Scientist: Which surface of the ribosomal silencing factor RsfS, from Bacillota, does this antibody Fv cover?

The target sequence is: MEIREVILKAISEKKGYDIKDYDTTSLTPFMDHMIIASTNNTRQNYSICQNIKDRLRENGYKLDFKVEGDADSRWLLIDLKDIVVHLFVREERQVYQMDRLYADVPVETYDL

The starting design is: VH: EVQLVESGGGLVKPGGSLKLSCTASGFKFFLYFFSWVRQTPEKRLEWVAFISPLSNLIYYPDTVKGRFTISRDNAENTLYLQMSSLKSEDTAIYYCARQAPPVPDYWGLGTTLTVSS VL: DIQMTQSPSSLSASLGGRVTITCKASQDIGKRVAWYQHKPGKGPRLLIHYASDLQPGIPSRFSGSGSGRDYSFSISNLEPEDVATYYCLQEGLPTSFGAGTKLELK

Modelled complex:
């Protein structure tokens, strides 16, 4: 299973919502995809983060799993080199209008 | 390990220009929003500029709009503030601040701008 | 623009004591308040965000609370290193700071 599919399924398994996968390859050389998802609370945020780590390990990926934030954070940034994942509790996603930064790139919406 | 180092401050006459720099290390610069915040001689903190990771959202307060330009070089891990038409009220310590949503979480030590005739 | 009215402007307190600083927002800000410590020659240090959430590495003697428009920040068991100026910040864009509270020891 490809790494992006593993990540997206891990988010959906723990009920992350409004999951969008932006193809950023035309905008920046520093990453290929930015995945943004919403959650309802900090416990769910952290649970999704741990599920991504677990599912990547179970699918044979040996990645340096770097996270900005902790179990109490309303925003988690997961740096997987070519893929960056942002998990936002509810309204936190709207503060910086992160989705609007990438309005003109290819995007896929996931609802599993 | 997060470090932010400002430079380029100095003494400038009214109407002059100056460019500040902020070099970052210990984290992936391109992922973050950045702000410039200044502390006035009266010890007030004032936000003066904000920039998104891809430089496509940039904001200024009215007090500096049209005179200050924030920019970044993601390849060099460097943030800039170009200041022109400087006024005595621009005298302050200028801080570079990393912004992990929704707040600045790491700040530099600051660089001092003095605008005086 | 949201205004943050911080009080008091200065405090004097004894070692081991407790102080409380308040910020009132001009409108409901939904707990989007951060608190900073600032010492001369250093950059501001983030202590608390989202009204009550301590940053990693910040001692639990620092605390925050509040909702709506009314927010409080407290330091218990005051230590000499707590001498600083403290600021509230409204989380958002554009952001706004309170005027600051200078804390001194008796």
């Amino acid at each position: 299973m490809e790494i992006r599919e593993v990540i997206l399924k891990a988010i959906s398994e723990k009920k992350g919502y409004d999951i969008k996968d932006y193809d950023t390859t035309s905008l920046t050389p520093f990453m290929d995809h930015m995945i943004i998802a919403s959650t309802n609370n900090t416990r769910q945020n952290y649970s999704i983060c741990q599920n991504i780590k677990d599912r990547l390990r179970e699918n044979g990926y040996k990645l340096d799993f770097k996270v900005e934030g902790d179990a109490d954070s309303r925003w988690l940034l997961i740096d997987l080199k070519d893929i960056v994942v942002h998990l936002f509790v509810r309204e936190e996603r709207q503060v910086y209008q992160m989705d609007r930064l990438y309005a003109d790139v290819p995007v896929e919406t996931y609802d599993l | 390990e997060v470090q932010l180092v400002e430079s380029g401050g100095g003494l400038v006459k009214p109407g002059g220009s100056l460019k500040l720099s902020c070099t970052a290390s210990g984290f992936k610069f391109f992922l973050y929003f950045f702000s410039w915040v200044r502390q006035t001689p009266e010890k007030r903190l004032e936000w003066v500029a904000f920039i998104s990771p891809l430089s496509n959202l940039i904001y200024y307060p009215d007090t500096v709009k049209g005179r200050f330009t924030i920019s970044r070089d993601n390849a060099e891990n460097t943030l800039y503030l170009q200041m022109s038409s400087l006024k005595s009220e621009d005298t302050a310590i200028y801080y570079c601040a990393r912004q992990a949503p929704p707040v600045p979480d790491y700040w530099g030590l600051g660089t001092t701008l003095t605008v005086s005739s | 623009d949201i205004q943050m009215t911080q009080s008091p402007s200065s405090l004097s307190a004894s070692l081991g004591g407790r102080v409380t600083i308040t910020c009132k927002a001009s409108q409901d800000i939904g707990k989007r308040v951060a608190w900073y410590q600032h010492k001369p020659g250093k950059g501001p240090r983030l202590l608390i965000h989202y009204a009550s959430d301590l940053q990693p590495g910040i001692p639990s003697r620092f605390s925050g609370s509040g909702s709506g428009r009314d927010y409080s920040f407290s330091i218990s068991n005051l230590e000499p290193e707590d001498v600083a100026t403290y600021y509230c910040l409204q989380e958002g864009l554009p952001t706004s700071f309170g005027a600051g509270t200078k804390l001194e020891l008796k």

Colleague: It covers a patch of strands, loops and helices that mixes hydrophobic and charged side chains. Every structure and binding outcome here is a computer prediction, not a measurement. Numbering runs sequentially along each chain.

Scientist: The first step makes heavy-chain K28->T/F30->I/F33->Y in CDR-H1 and light-chain Y50->W in CDR-L2. What happens?

Colleague: A predicted loss, so the start remains the running best. Originally, heavy-chain K28 forms a salt bridge with target D79, the two phenylalanines cover target F30, M31, Y96 and M98, and light-chain Y50 meets target R74. The edited Fv has no reliable placement, leaving the cause open.

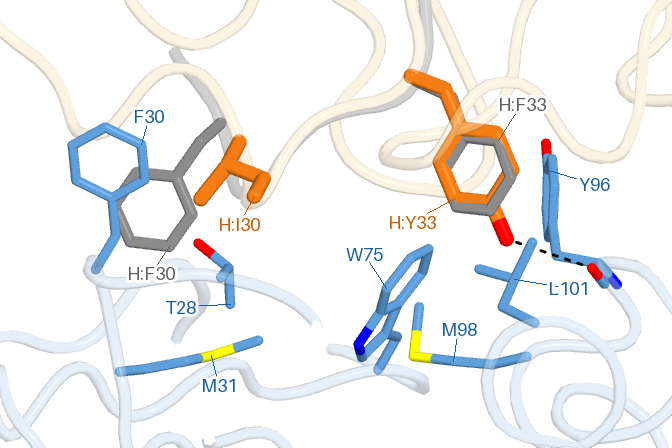
Heavy-chain F33->Y/F30->I near target F30, M31, Y96 and M98, with old side chains gray, new ones orange and target residues blue. Here and below, any dashes link polar atoms that lie close in one sampled model; a bond that most other predictions lack is treated as absent in the text.

Scientist: What about light-chain D53->K in CDR-L2?

Colleague: That brings a predicted gain and becomes the running best. Aspartate only grazes target D72, whereas lysine rests against it, plausibly replacing repulsion with attraction. Heavy-chain L31 and L54 also pick up contacts with target D79 and T28.

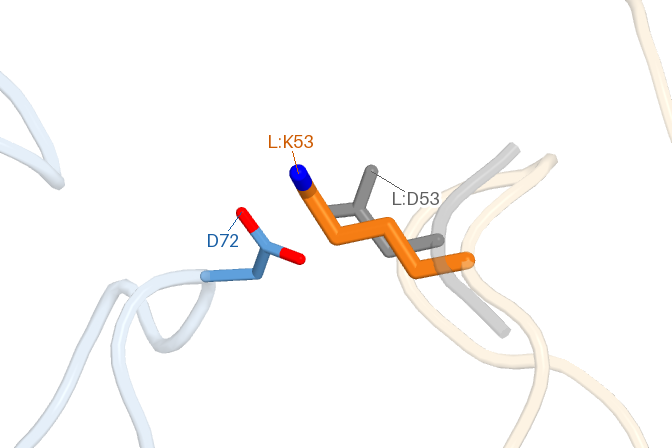
Light-chain D53->K beside target D72.

Scientist: And light-chain R32->Y in CDR-L1?

Colleague: The predicted loss is large. Arginine forms a salt bridge with target E92, despite lying near the positive target R74. Tyrosine hydrogen-bonds to E92 and touches target V95, but neutral contacts apparently cannot replace the charge pairing.

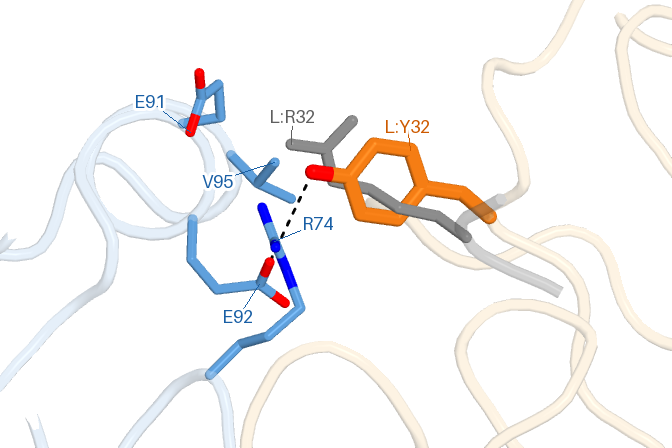
Light-chain R32->Y among target R74, E91, E92 and V95.

Scientist: How does heavy-chain F33->H with light-chain R32->F/Y50->L fare?

Colleague: It gives a large predicted loss. Heavy-chain F33 sits against target W75, M98 and L101, which may suit polar histidine poorly. The light-chain edits remove the groups that bond to target E92 and R74. With the new arrangement uncertain, no single edit can be blamed.

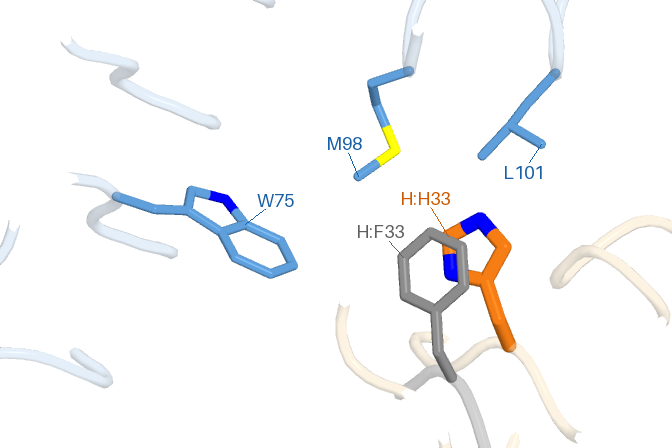
Heavy-chain F33->H near target W75, M98 and L101.

Scientist: Suppose heavy-chain K28->R/L54->T/P101->L, one edit per CDR, accompanies light-chain R32->Y?

Colleague: Again a large predicted loss. On the heavy chain, R28 adds hydrogen bonds to the target backbone and L101 reaches target Y96, while T54 loosens contact with target L27, T28 and Y102. Light-chain Y32 again forfeits the salt bridge; its solo result makes it the likeliest cause.

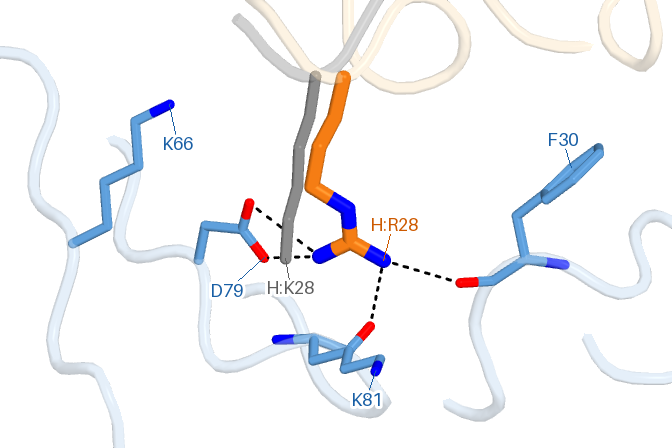
Heavy-chain K28->R near target F30, D79 and K81.

Scientist: What comes of heavy-chain Y59->H in CDR-H2 with light-chain R32->N/Y50->L?

Colleague: A predicted loss. Histidine drops the hydrogen bond to target Q97, asparagine scarcely reaches target E92, and leucine touches target R74 without tyrosine's hydrogen bond. Any of these missing polar links could matter.

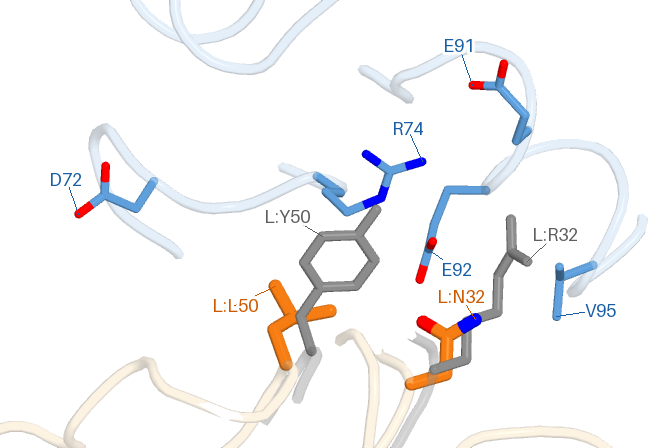
Light-chain R32->N/Y50->L near target R74 and E92.

Scientist: And heavy-chain P102->G in CDR-H3?

Colleague: Predicted binding is essentially unchanged, and the running best stays. Glycine gives up proline's packing against target Y96 but keeps the backbone hydrogen bond to it, suggesting the ring is dispensable.

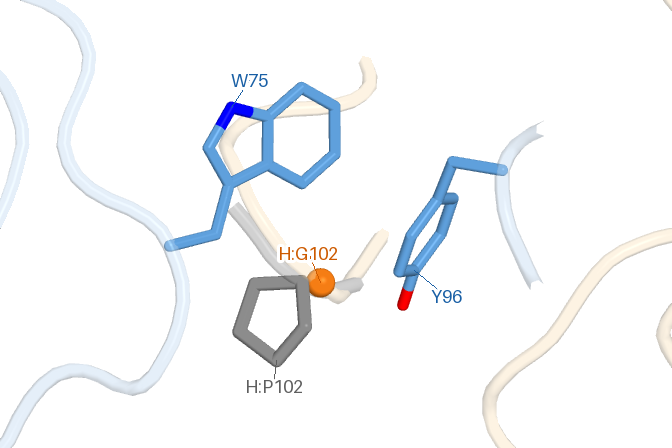
Heavy-chain P102->G beside target W75 and Y96.

Scientist: What does heavy-chain Y32->N do in CDR-H1?

Colleague: It produces a predicted loss. Tyrosine lies against target E68 and hydrogen-bonds to it. Asparagine is also polar but makes no lasting contact, probably because it is too short.

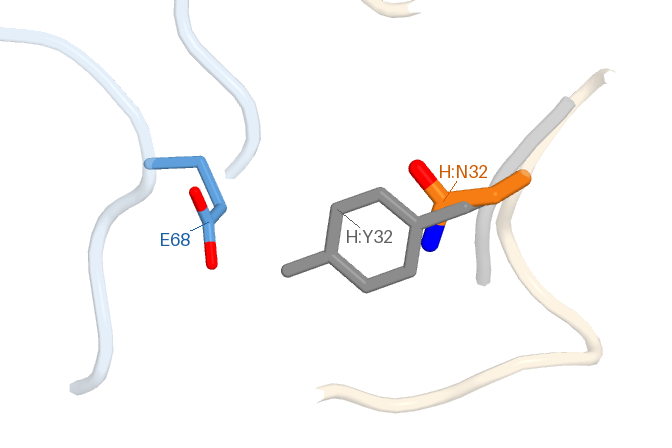
Heavy-chain Y32->N beside target E68.

Scientist: The next step joins heavy-chain F30->H/Y32->R/Q99->K with light-chain G92->F in CDR-L3. The result?

Colleague: Another predicted loss. Histidine keeps touching target F30 but loses target M31, while arginine trades tyrosine's contacts for a salt bridge with target E68. Heavy-chain 99, in CDR-H3, and light-chain 92 make little contact before or after. The new charge pair seems insufficient to offset the rest.

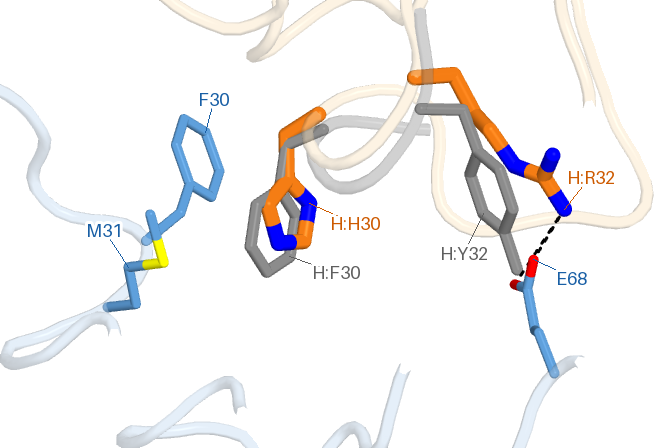
Heavy-chain F30->H/Y32->R near target F30, M31 and E68.

Scientist: How about heavy-chain L57->I in CDR-H2 with light-chain Y50->W/G92->R?

Colleague: Here there is a large predicted loss. Beforehand, heavy-chain L57 touches target L101, light-chain Y50 hydrogen-bonds to target R74, and light-chain G92 skims target V95 and Y96. The bulkier light-chain residues might crowd the interface, but no dependable structure shows this.

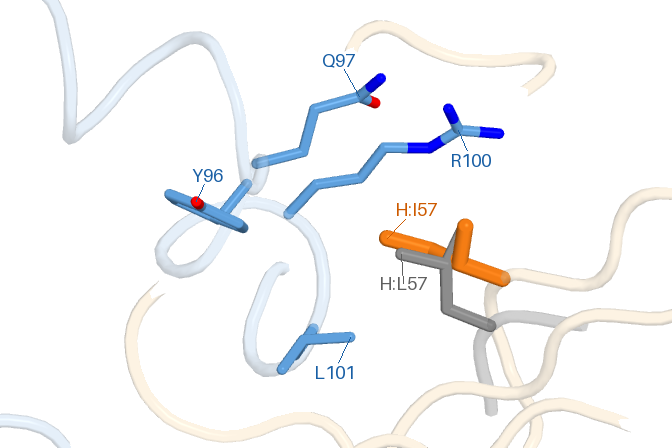
Heavy-chain L57->I near target R100 and L101.

Scientist: And heavy-chain F30->R alone?

Colleague: A large predicted loss follows. Arginine still touches target F30, hydrogen-bonds to its backbone and forms a salt bridge with target D79, yet abandons target M31. Covering this hydrophobic pair appears to be worth more than the added polar bonds.

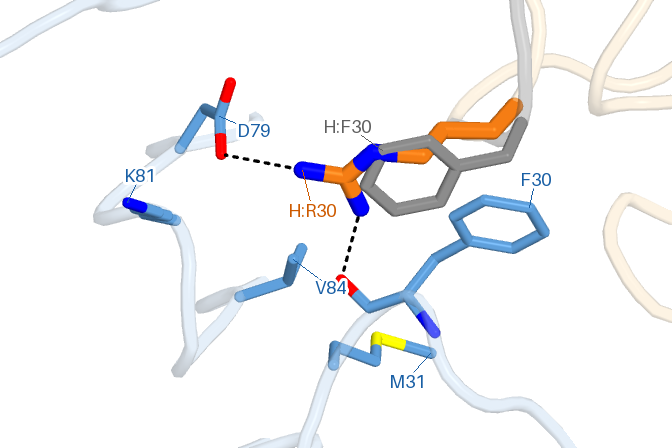
Heavy-chain F30->R near target F30, M31 and D79.

Scientist: What happens with heavy-chain K28->R/P53->S/L57->I/P102->G?

Colleague: A predicted gain, and all four join the running best. Arginine keeps the salt bridge to target D79 and adds hydrogen bonds to the backbone of target F30 and K81, as its branched, donor-rich tip allows. Isoleucine touches target R100 as well as L101. Serine, in CDR-H2, only brushes the target, and glycine largely releases target Y96. The added contacts may explain the gain, but none is isolated.

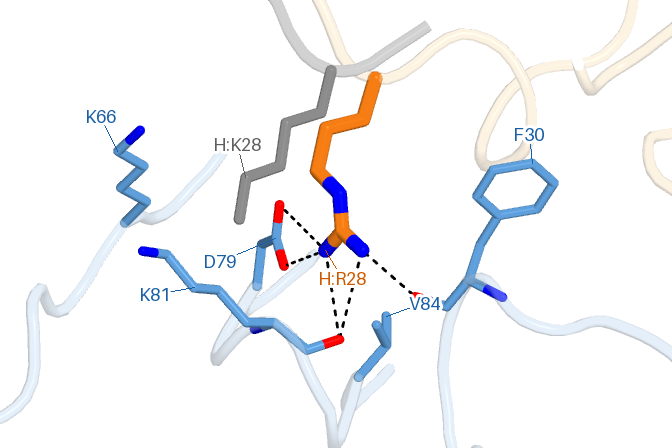
Heavy-chain K28->R among target F30, D79, K81 and V84.

Scientist: Then heavy-chain R28->S/L31->Y with light-chain Y50->T?

Colleague: That is a large predicted loss. Serine is probably too short for arginine's network, and threonine for reaching target R74. Heavy-chain L31, in CDR-H1, nestles against target L77, D79 and V84, where tyrosine may not fit. These remain guesses, because the new complex is not confidently modelled.

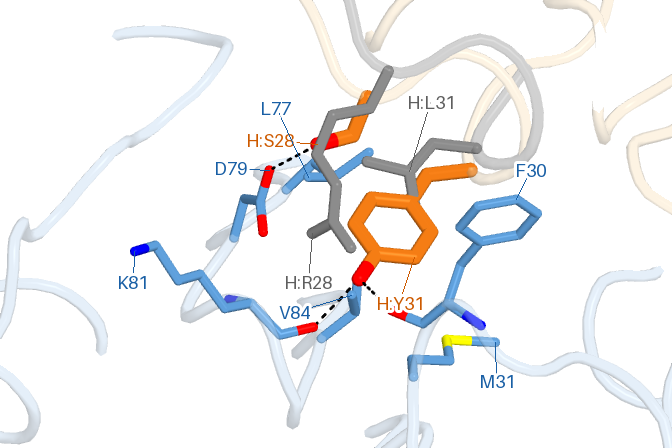
Heavy-chain L31->Y/R28->S near target L77, D79, K81 and V84.

Scientist: What of heavy-chain L54->T/P101->T with light-chain T95->N in CDR-L3?

Colleague: Together they give a predicted gain and are carried forward. Heavy-chain T54 retains contact with target Y102 and adds a hydrogen bond to the backbone of target L101, which leucine's side chain cannot make. Heavy-chain T101 keeps target W75 and exchanges target Y96 for E68. Light-chain 95 has no steady contact either way. Their separate contributions are unresolved.

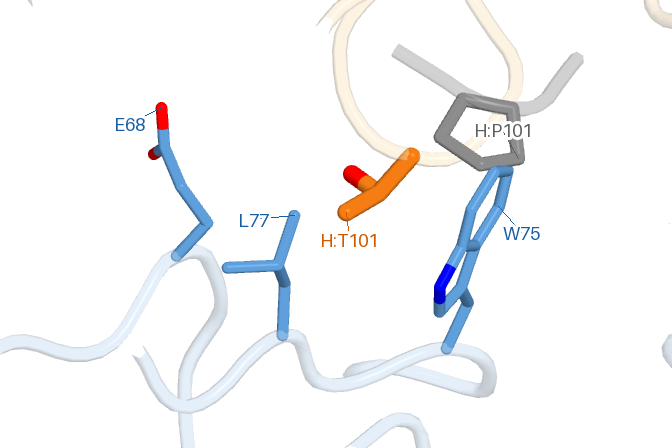
Heavy-chain P101->T near target E68, W75 and L77, with the old binder overlaid on the new pose.

Scientist: And heavy-chain T101->L?

Colleague: A predicted gain puts leucine into the running best. Both residues touch target E68 and W75, so the partners alone do not explain it. The larger nonpolar side chain may cover the tryptophan better.

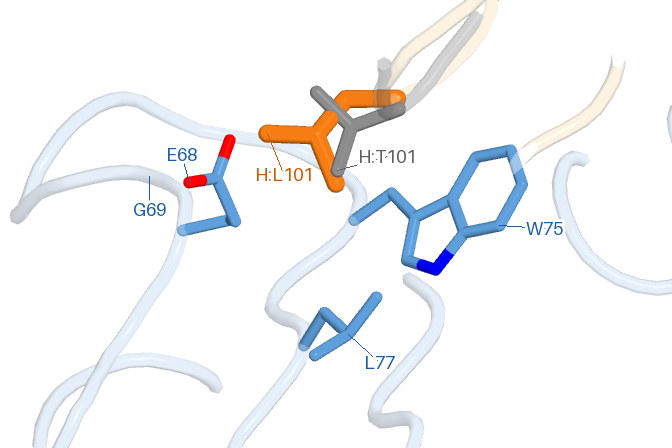
Heavy-chain T101->L near target E68 and W75.

Scientist: Next door, what does heavy-chain G102->Y do?

Colleague: It leads to a predicted loss. Where glycine hardly touches, tyrosine lies against target Y96 and hydrogen-bonds to its backbone. However, heavy-chain T54 loses its hold on target L101 and Y102, and heavy-chain Y32 its packing against target E68. Accommodating the ring may shift the other loops.

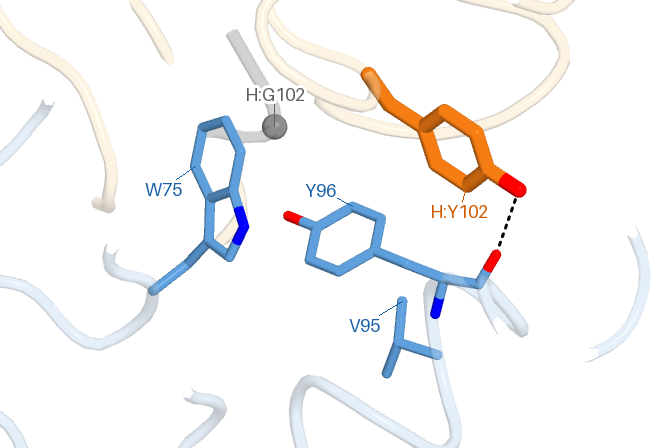
Heavy-chain G102->Y near target W75, V95 and Y96.

Scientist: How about heavy-chain V103->K/P104->L in CDR-H3 with light-chain P94->E in CDR-L3?

Colleague: The result is a predicted gain, and all three are kept. None steadily contacts the target before or after. Elsewhere, heavy-chain T54 gains packing against target L101, and light-chain L93 against target Q97. Replacing two prolines might let the loops settle differently, but direct contacts offer no explanation.

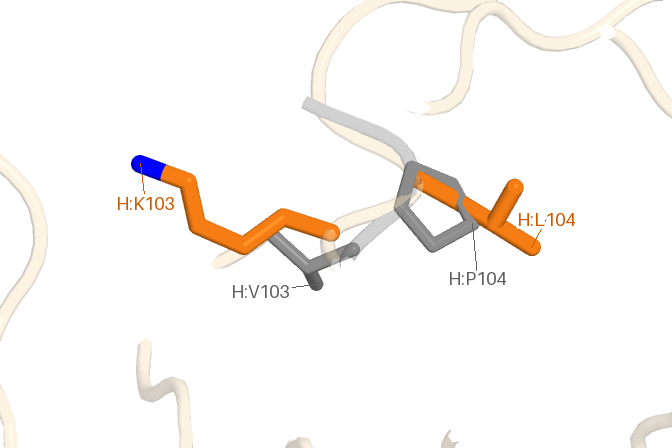
Heavy-chain V103->K/P104->L, with no target residue close enough to draw.

Scientist: Which design is best overall?

Colleague: This one, with a confidently modelled interface and a large predicted gain over the start. It carries heavy-chain K28->R/P53->S/L54->T/L57->I/P101->L/P102->G/V103->K/P104->L and light-chain D53->K/P94->E/T95->N.

Its sequence is: VH: EVQLVESGGGLVKPGGSLKLSCTASGFRFFLYFFSWVRQTPEKRLEWVAFISSTSNIIYYPDTVKGRFTISRDNAENTLYLQMSSLKSEDTAIYYCARQALGKLDYWGLGTTLTVSS VL: DIQMTQSPSSLSASLGGRVTITCKASQDIGKRVAWYQHKPGKGPRLLIHYASKLQPGIPSRFSGSGSGRDYSFSISNLEPEDVATYYCLQEGLENSFGAGTKLELK

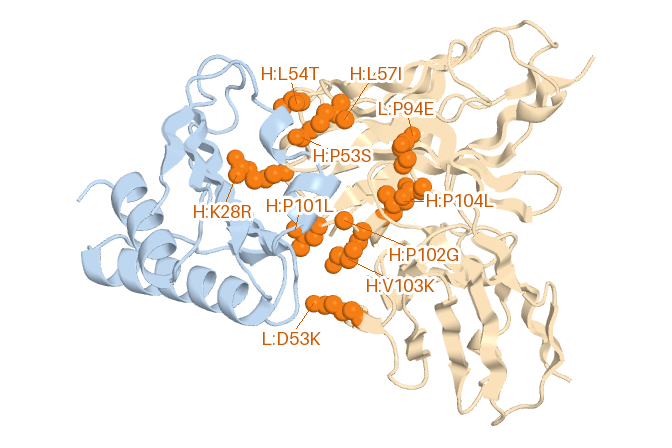
The whole final complex, with target pale blue, binder pale orange and side chains differing from the start as orange spheres.

Scientist: So what does this target want from a binder?

Colleague: The predictions favor positive side chains facing its acids: light-chain R32 at target E91 and E92, light-chain K53 now at target D70, heavy-chain R28 at target D79, and the unedited heavy-chain R98 at target E68. They also favor nonpolar cover from the heavy chain: F30 over target F30 and M31, L31 at target V84, F33 at target M98 and L101, and leucine at 101 against target W75. Tyrosine suits heavy-chain 32, beside target E68, and seemingly light-chain 50, beside target R74, though that position only changes alongside others. Heavy-chain T54 and N56 supply small polar groups for the target backbone around L101.

The predictions discourage neutralizing light-chain R32, shortening heavy-chain Y32, charging heavy-chain 30 or putting a bulky ring at heavy-chain 102, even when the replacement makes new contacts of its own.